User: A lone tryptophan sits at one end of a phenylalanine-rich site on my target, a ferritin family protein from a Candidatus Woesearchaeota archaeon.

Target sequence: MEKEFIEALKYALDFEIKGEKIYRSIAENSEDEFVKNTFNGLADDEVVHEKVIKEYMEGKADFSALQKVTLDPKRFFGTVTEEFKQRAKKHGAELKPFDTGIELEKQSIAYYKEQFGKAKTEEAKKFFEFLIKQEEFHLKTLQEAKDFLGDPENFYVEFERWSLEG

Starting 81-residue minibinder: SLRRRVRRFARRLVRYNAREFGIDESPDEFEAAVDETTDLVVEAIRAAGFDGDYDDPSLFIPTYMVTAFASLQVVRQRLFQ

Predicted structure:
Amino acid sequence: MEKEFIEALKYALDFEIKGEKIYRSIAENSEDEFVKNTFNGLADDEVVHEKVIKEYMEGKADFSALQKVTLDPKRFFGTVTEEFKQRAKKHGAELKPFDTGIELEKQSIAYYKEQFGKAKTEEAKKFFEFLIKQEEFHLKTLQEAKDFLGDPENFYVEFERWSLEG
Amino acid sequence: SLRRRVRRFARRLVRYNAREFGIDESPDEFEAAVDETTDLVVEAIRAAGFDGDYDDPSLFIPTYMVTAFASLQVVRQRLFQ
Repeated sequence: MEKEFIEALKYALDFEIKGEKIYRSIAENSEDEFVKNTFNGLADDEVVHEKVIKEYMEGKADFSALQKVTLDPKRFFGTVTEEFKQRAKKHGAELKPFDTGIELEKQSIAYYKEQFGKAKTEEAKKFFEFLIKQEEFHLKTLQEAKDFLGDPENFYVEFERWSLEG
Repeated sequence: SLRRRVRRFARRLVRYNAREFGIDESPDEFEAAVDETTDLVVEAIRAAGFDGDYDDPSLFIPTYMVTAFASLQVVRQRLFQ
């Protein structure tokens, strides 16, 4: 394994550790169960990314852990229902953590895209492409959660427009 | 029925998310993703203790949101293939 690629994986590991700690801190400091569940789920995903990167650096390329669903729909339904009943606008002050997360995901995506472009082997390209798609999933999750929490009635209106436009 | 409503949401959301991630899927793969998404959401709603009549408008948006997250997870799994 090339020295440059190993250094890129070390930086990737640092991004994932940073992301985990920030997401865990957001969840711990929130009074909102929807926010806690969202950010704890994202933090759990970052822990899996850390493990996969470490194992890849050790020559143990096993991506099966990345296929596990870490955001549990069963937990989300209960918290989403309660948030909607309490009208999420009363919790608008908690939207800033989503902006923090969105920025962090954009930064990691940009870094992994740079490393994808620099990769010299198909294996390395596939690994960074895999990480890019994982972080794009996180970015989409954060964007959807922010839109729901910030204006759940508009979220529903946008869905109805999708249905009509086909 | 709950399953029929969820499946309607799942079809739209799976299609939307597959397009967003650039997945070119066969009709069979699409229907399998819709079925998997539907099963996950129906199980989640019933496990959370919501049983019976889901015509209450206050449940439409929560049901849609859970289906959106479930469809995203199902589409994510197909990116690894």

How do they fit together?

Expert: That tryptophan, target W162, meets the binder's first helix. The second helix lies against target P73, K74 and F77, and the third covers a largely hydrophobic surface including target F84, F137, F148 and F155. All structures and binding effects here are computed estimates, still to be confirmed by experiment.

User: For the first trial, determine whether binding rises after Y16R.

Expert: Yes, predicted binding rises. In helix 1, binder Y16 hydrogen-bonds to target K140 and rests against W162. Arginine trades those contacts for a salt bridge with target E144, which may outweigh sitting near the positive K140. This variant becomes the parent, the best design so far, on which further mutations are made.

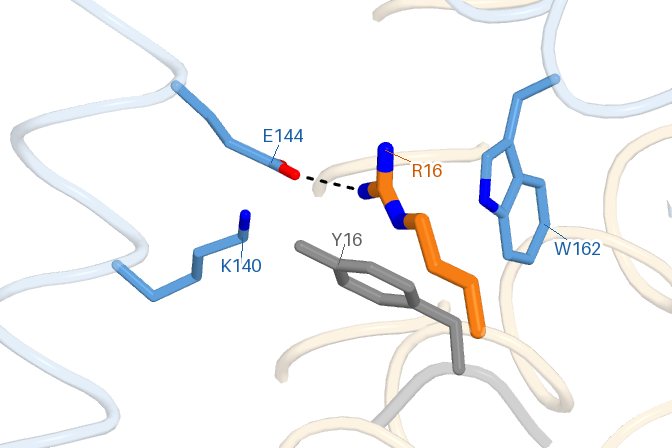
Y16R, with the old side chain gray, the new one orange, and target K140, E144 and W162 blue. Dashes in these pictures mark polar contacts in a single prediction; some don't hold up in repeat predictions, and the text doesn't count them.

User: Is the variant with M65F and F69M likely to gain or lose affinity?

Expert: It is predicted to gain affinity, and both mutations are kept. In helix 3, binder M65 touches target F34 and F148, while phenylalanine also reaches F76, V80, E144, A145 and F155. A turn along, binder position 69 moves from target T141 and A145 to F76 and E144. The ring probably fills this aromatic pocket more fully, though the trial cannot divide the credit.

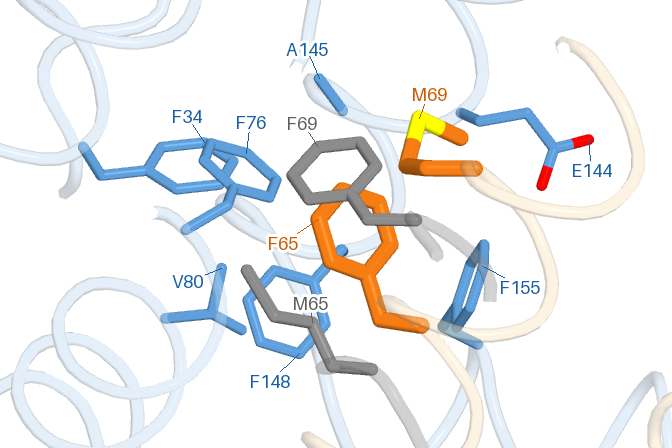
M65F and F69M with target F34, F76, V80, E144, A145, F148 and F155.

User: Would the binder bind better or worse after E20H?

Expert: Neither, predicted binding is similar, so the parent stays. Binder E20, in helix 1, forms a salt bridge with target K140, which histidine only grazes. The contacts don't explain why losing the bridge costs so little here.

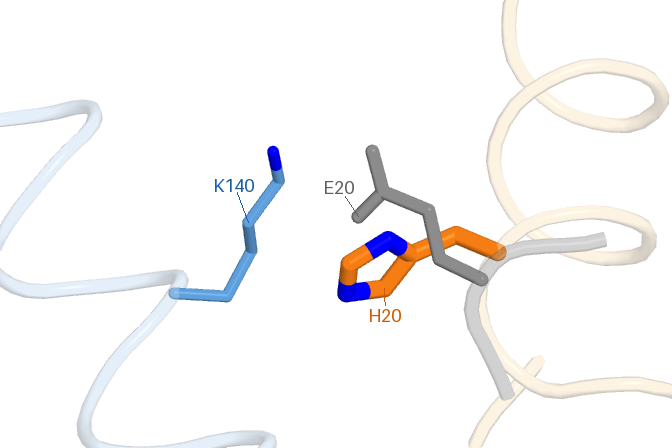
E20H beside target K140.

User: Rate A68Q with Q77A: helps, hurts, or neutral?

Expert: The pair helps predicted binding and joins the parent. In helix 3, binder A68 hardly reaches target E144, whereas the longer glutamine lies against it. Binder position 77 gives up a hydrogen bond to the backbone of target Q67, and the small alanine settles against Q67 and K68. A closer fit at either spot could be responsible. Elsewhere, binder Q73 gains a hydrogen bond to the backbone of target T70, and binder R16 loses both its salt bridge and its closeness to target K140.

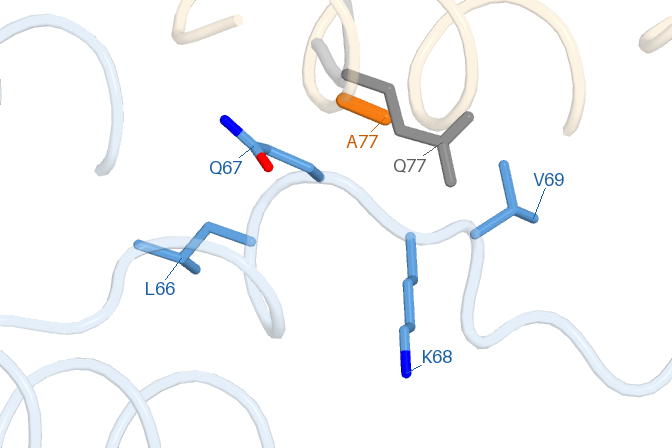
Q77A with target L66, Q67, K68 and V69.

User: How would F21R with I45V change the interaction?

Expert: It would weaken it greatly, according to the prediction, and both are dropped. Binder F21, in helix 1, rests on target E136 and F137; arginine keeps only F137. In helix 2, binder position 45 touches target F77 as either isoleucine or valine. Replacing a ring with a charge beside a phenylalanine is the likelier culprit, but the smaller valine may contribute.

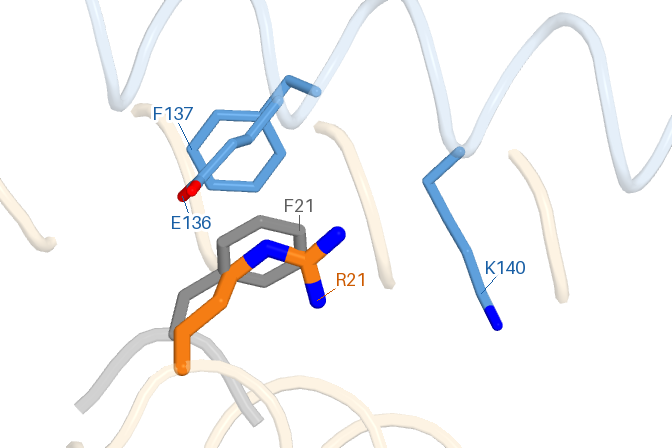
F21R with target E136, F137 and K140.

User: Would Q73A be a step backward?

Expert: Yes, modelled binding worsens, so glutamine stays. From helix 3, binder Q73 lies against target V69 and L71 and hydrogen-bonds to the backbone of T70 and L71. Alanine merely brushes V69, and seems too short to engage this target loop.

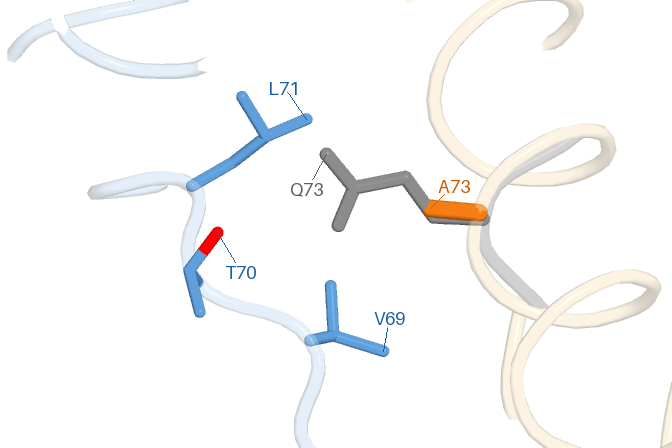
Q73A with target V69, T70 and L71.

User: Does binding rise after F9I with S58K?

Expert: No, predicted binding falls, and neither is kept. Binder F9, in helix 1, has no stable partner in this parent, while isoleucine reaches target F159. Binder position 58, in helix 3, scarcely meets target F84 either way. These contacts don't explain the decline, though losses elsewhere might, including the hydrogen bond from binder Q73 to the backbone of target L71.

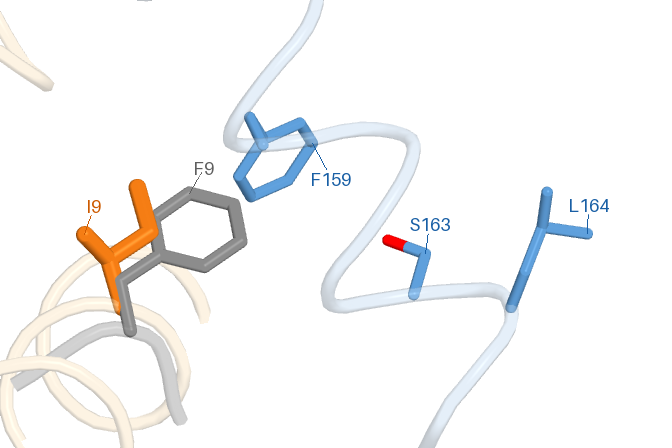
F9I with target F159, S163 and L164.

User: Assess whether R12E with L40E is likely to gain or lose affinity.

Expert: A loss of affinity is expected, so the parent stands. Binder R12, in helix 1, leans on target W162, while glutamate finds no lasting contact. In helix 2, L40E exchanges target V69 for P73. Losing the tryptophan contact or placing a charge against a nonpolar patch could each be costly, despite a new salt bridge between binder E43 and target K74.

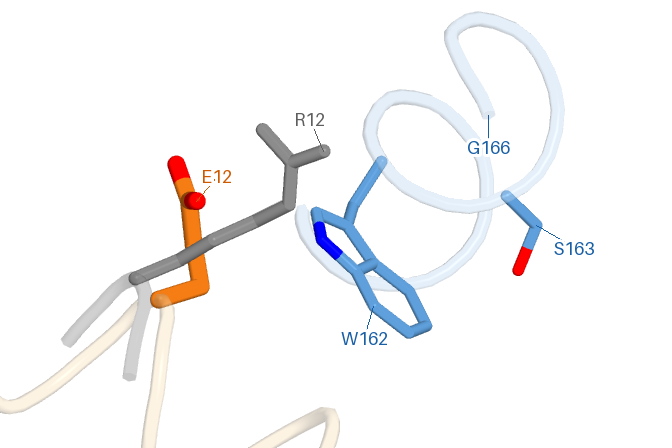
R12E with target W162, S163 and G166.

User: Would binding be better or worse after E20D with A47S?

Expert: Worse, by the prediction, and both are discarded. Aspartate keeps the charge of binder E20 but is a carbon shorter, and the salt bridge to target K140 disappears. In helix 2, binder A47 sits against target K74, which the more polar serine only skims. Either loss might matter.

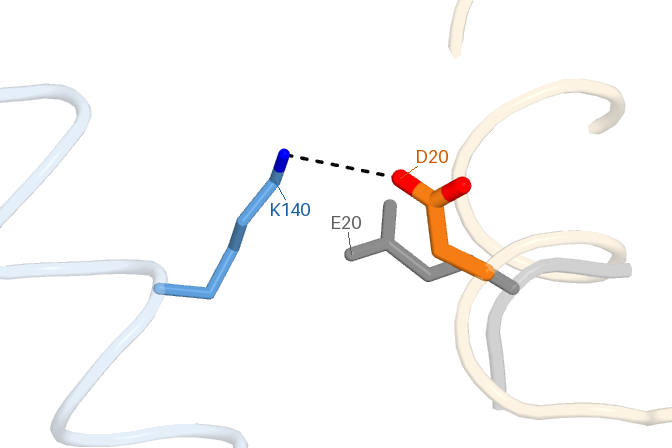
E20D beside target K140.

User: Does E20K alone help, hurt, or make no difference?

Expert: It hurts computed binding, so binder E20 remains. Lysine still touches target K140, but two positive side chains cannot form a salt bridge. Since histidine loses that bridge without clear cost in the earlier trial, the reversed charge may be the trouble, or the accompanying loss of contact between binder Q73 and target L71.

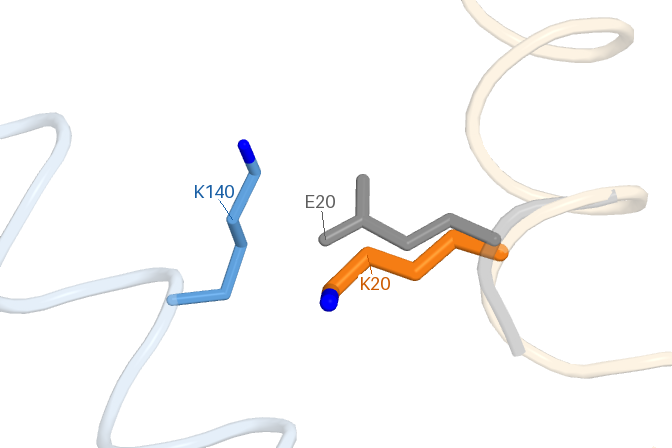
E20K beside target K140.

User: What would A44I with S58K do to the interaction?

Expert: The pair is predicted to weaken it and is left behind. In helix 2, binder A44 touches target P73 and F77, and isoleucine adds K74. Binder position 58 goes from grazing target F84 to resting on it. However, binder A47, L59 and V66 lose contact with target K74, F77 and V80, respectively, so the added bulk may unsettle neighbouring packing. Both trials containing S58K fare worse, but neither isolates it.

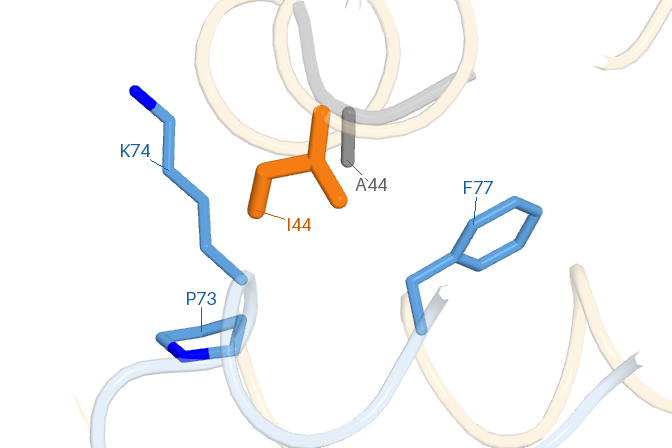
A44I with target P73, K74 and F77.

User: Would A70V set this binder back?

Expert: No, it is a predicted step forward and gives the new parent. Binder position 70, in helix 3, makes only glancing contact with target L71 before and after, so its own contacts don't explain the gain. Valine may subtly reseat the helix: binder Q68 and R76 gain hydrogen bonds to target E144 and T70, respectively, and binder F80 meets target F137.

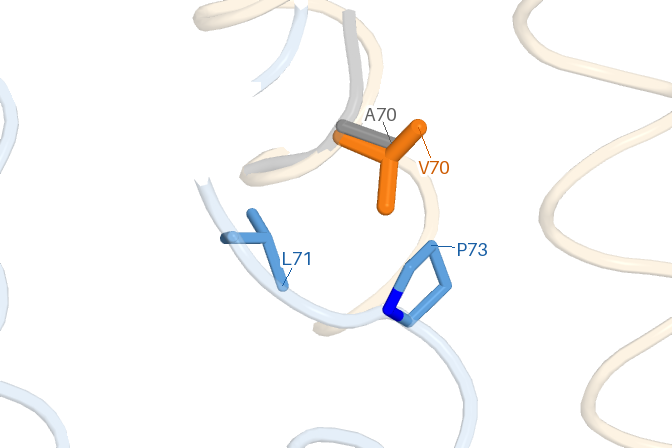
A70V with target L71 and P73.

User: Determine whether binding rises after A77S.

Expert: No, computed binding falls, so alanine stays. Binder A77 nestles against target Q67 and K68, whereas serine retains only Q67, and binder R76 loses its hydrogen bond to target T70. The hydroxyl may be partly shielded from water without gaining a partner in return.

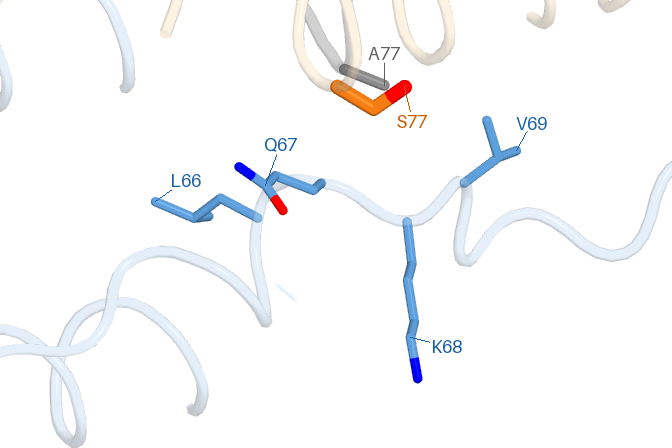
A77S with target L66, Q67, K68 and V69.

User: Is the Q73Y variant likely to gain or lose affinity?

Expert: Likely neither; predicted affinity holds, and the parent is unchanged. Binder Q73 now touches target V69, L71 and F137 and hydrogen-bonds to T70. Tyrosine keeps only L71 and F137. Set beside the alanine result, this suggests that a large side chain's packing can make up for missing hydrogen bonds here.

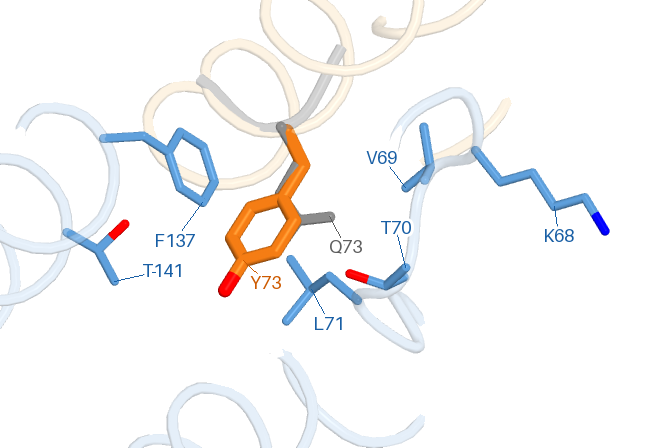
Q73Y with target K68, V69, T70, L71, F137 and T141.

User: Would the binder do better or worse with R12A and F65L?

Expert: Worse, going by the prediction, so neither is adopted. In this parent, binder R12 forms a salt bridge with target E158 while lying near the like-charged R161; alanine instead touches target F159 and W162. Leucine at binder position 65 stays in the pocket but loses target E144 and A145. That fits a preference for a ring there, although the lost salt bridge could also count.

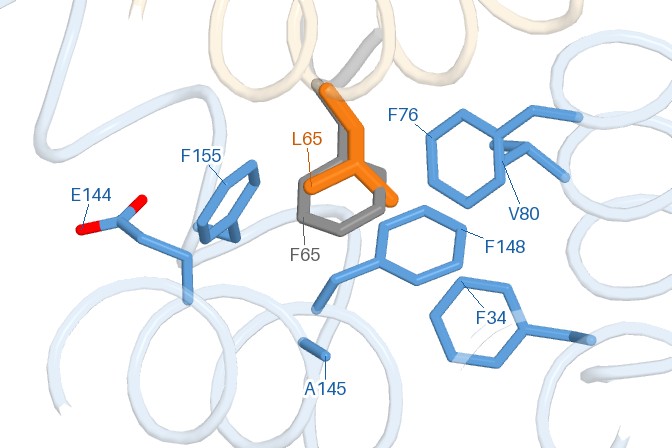
F65L with target F34, F76, V80, E144, A145, F148 and F155.

User: Rate E20H on the current parent: helps, hurts, or neutral?

Expert: It hurts predicted binding badly and is not kept. The salt bridge from binder E20 to target K140 goes, and histidine instead meets target K133 and E136, hydrogen-bonding to the K133 backbone. The whole binder shifts, and its F21 loses target E136 and F137. The same mutation is neutral on an earlier parent, so its effect appears to depend on the surrounding interface.

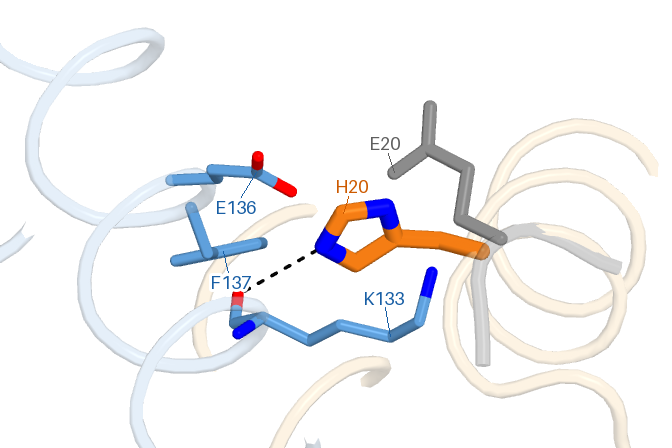
E20H, with the old binder laid onto the new pose, near target K133, E136 and F137.

User: Which design is best overall?

Expert: The one carrying Y16R, M65F, A68Q, F69M, A70V and Q77A. It is predicted to bind far better than the start, with a confidently modelled interface.

Its sequence: SLRRRVRRFARRLVRRNAREFGIDESPDEFEAAVDETTDLVVEAIRAAGFDGDYDDPSLFIPTYFVTQMVSLQVVRARLFQ

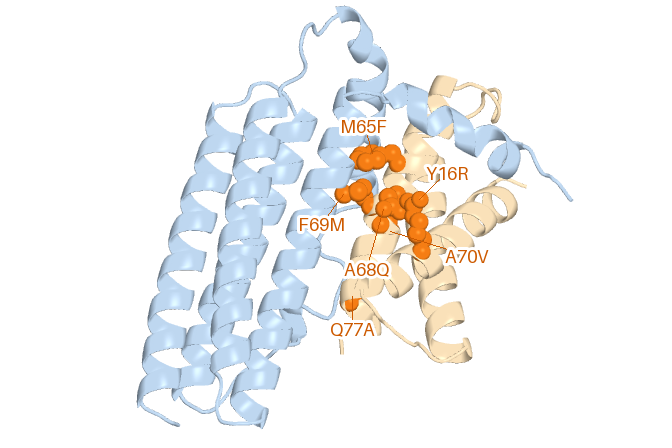
The final complex, with the target pale blue, the binder pale orange and side chains that differ from the start as orange spheres.

User: What does this target want from a binder?

Expert: The predictions favor a hydrophobic face on helix 3, with binder F65 in the pocket around target F34, F76, F148 and F155, supported by binder V66, M69 and L72, and with valine at position 70. Polar contacts flank it: binder Q68 to target E144, and binder R76 to target D45 and T70. Along the target loop, they favor a large side chain at binder position 73, glutamine or tyrosine, and alanine at 77.

On helix 1, they favor binder F21 against target F137 and binder E20 paired with target K140, while binder F9, Y54 and F60 gather around target W162. They argue against shrinking binder position 73, putting serine at 77 or replacing E20. Less certainly, since the mutations come in pairs, they also disfavor charges at binder positions 21 and 40, extra bulk at 44 and 58, and leucine at 65.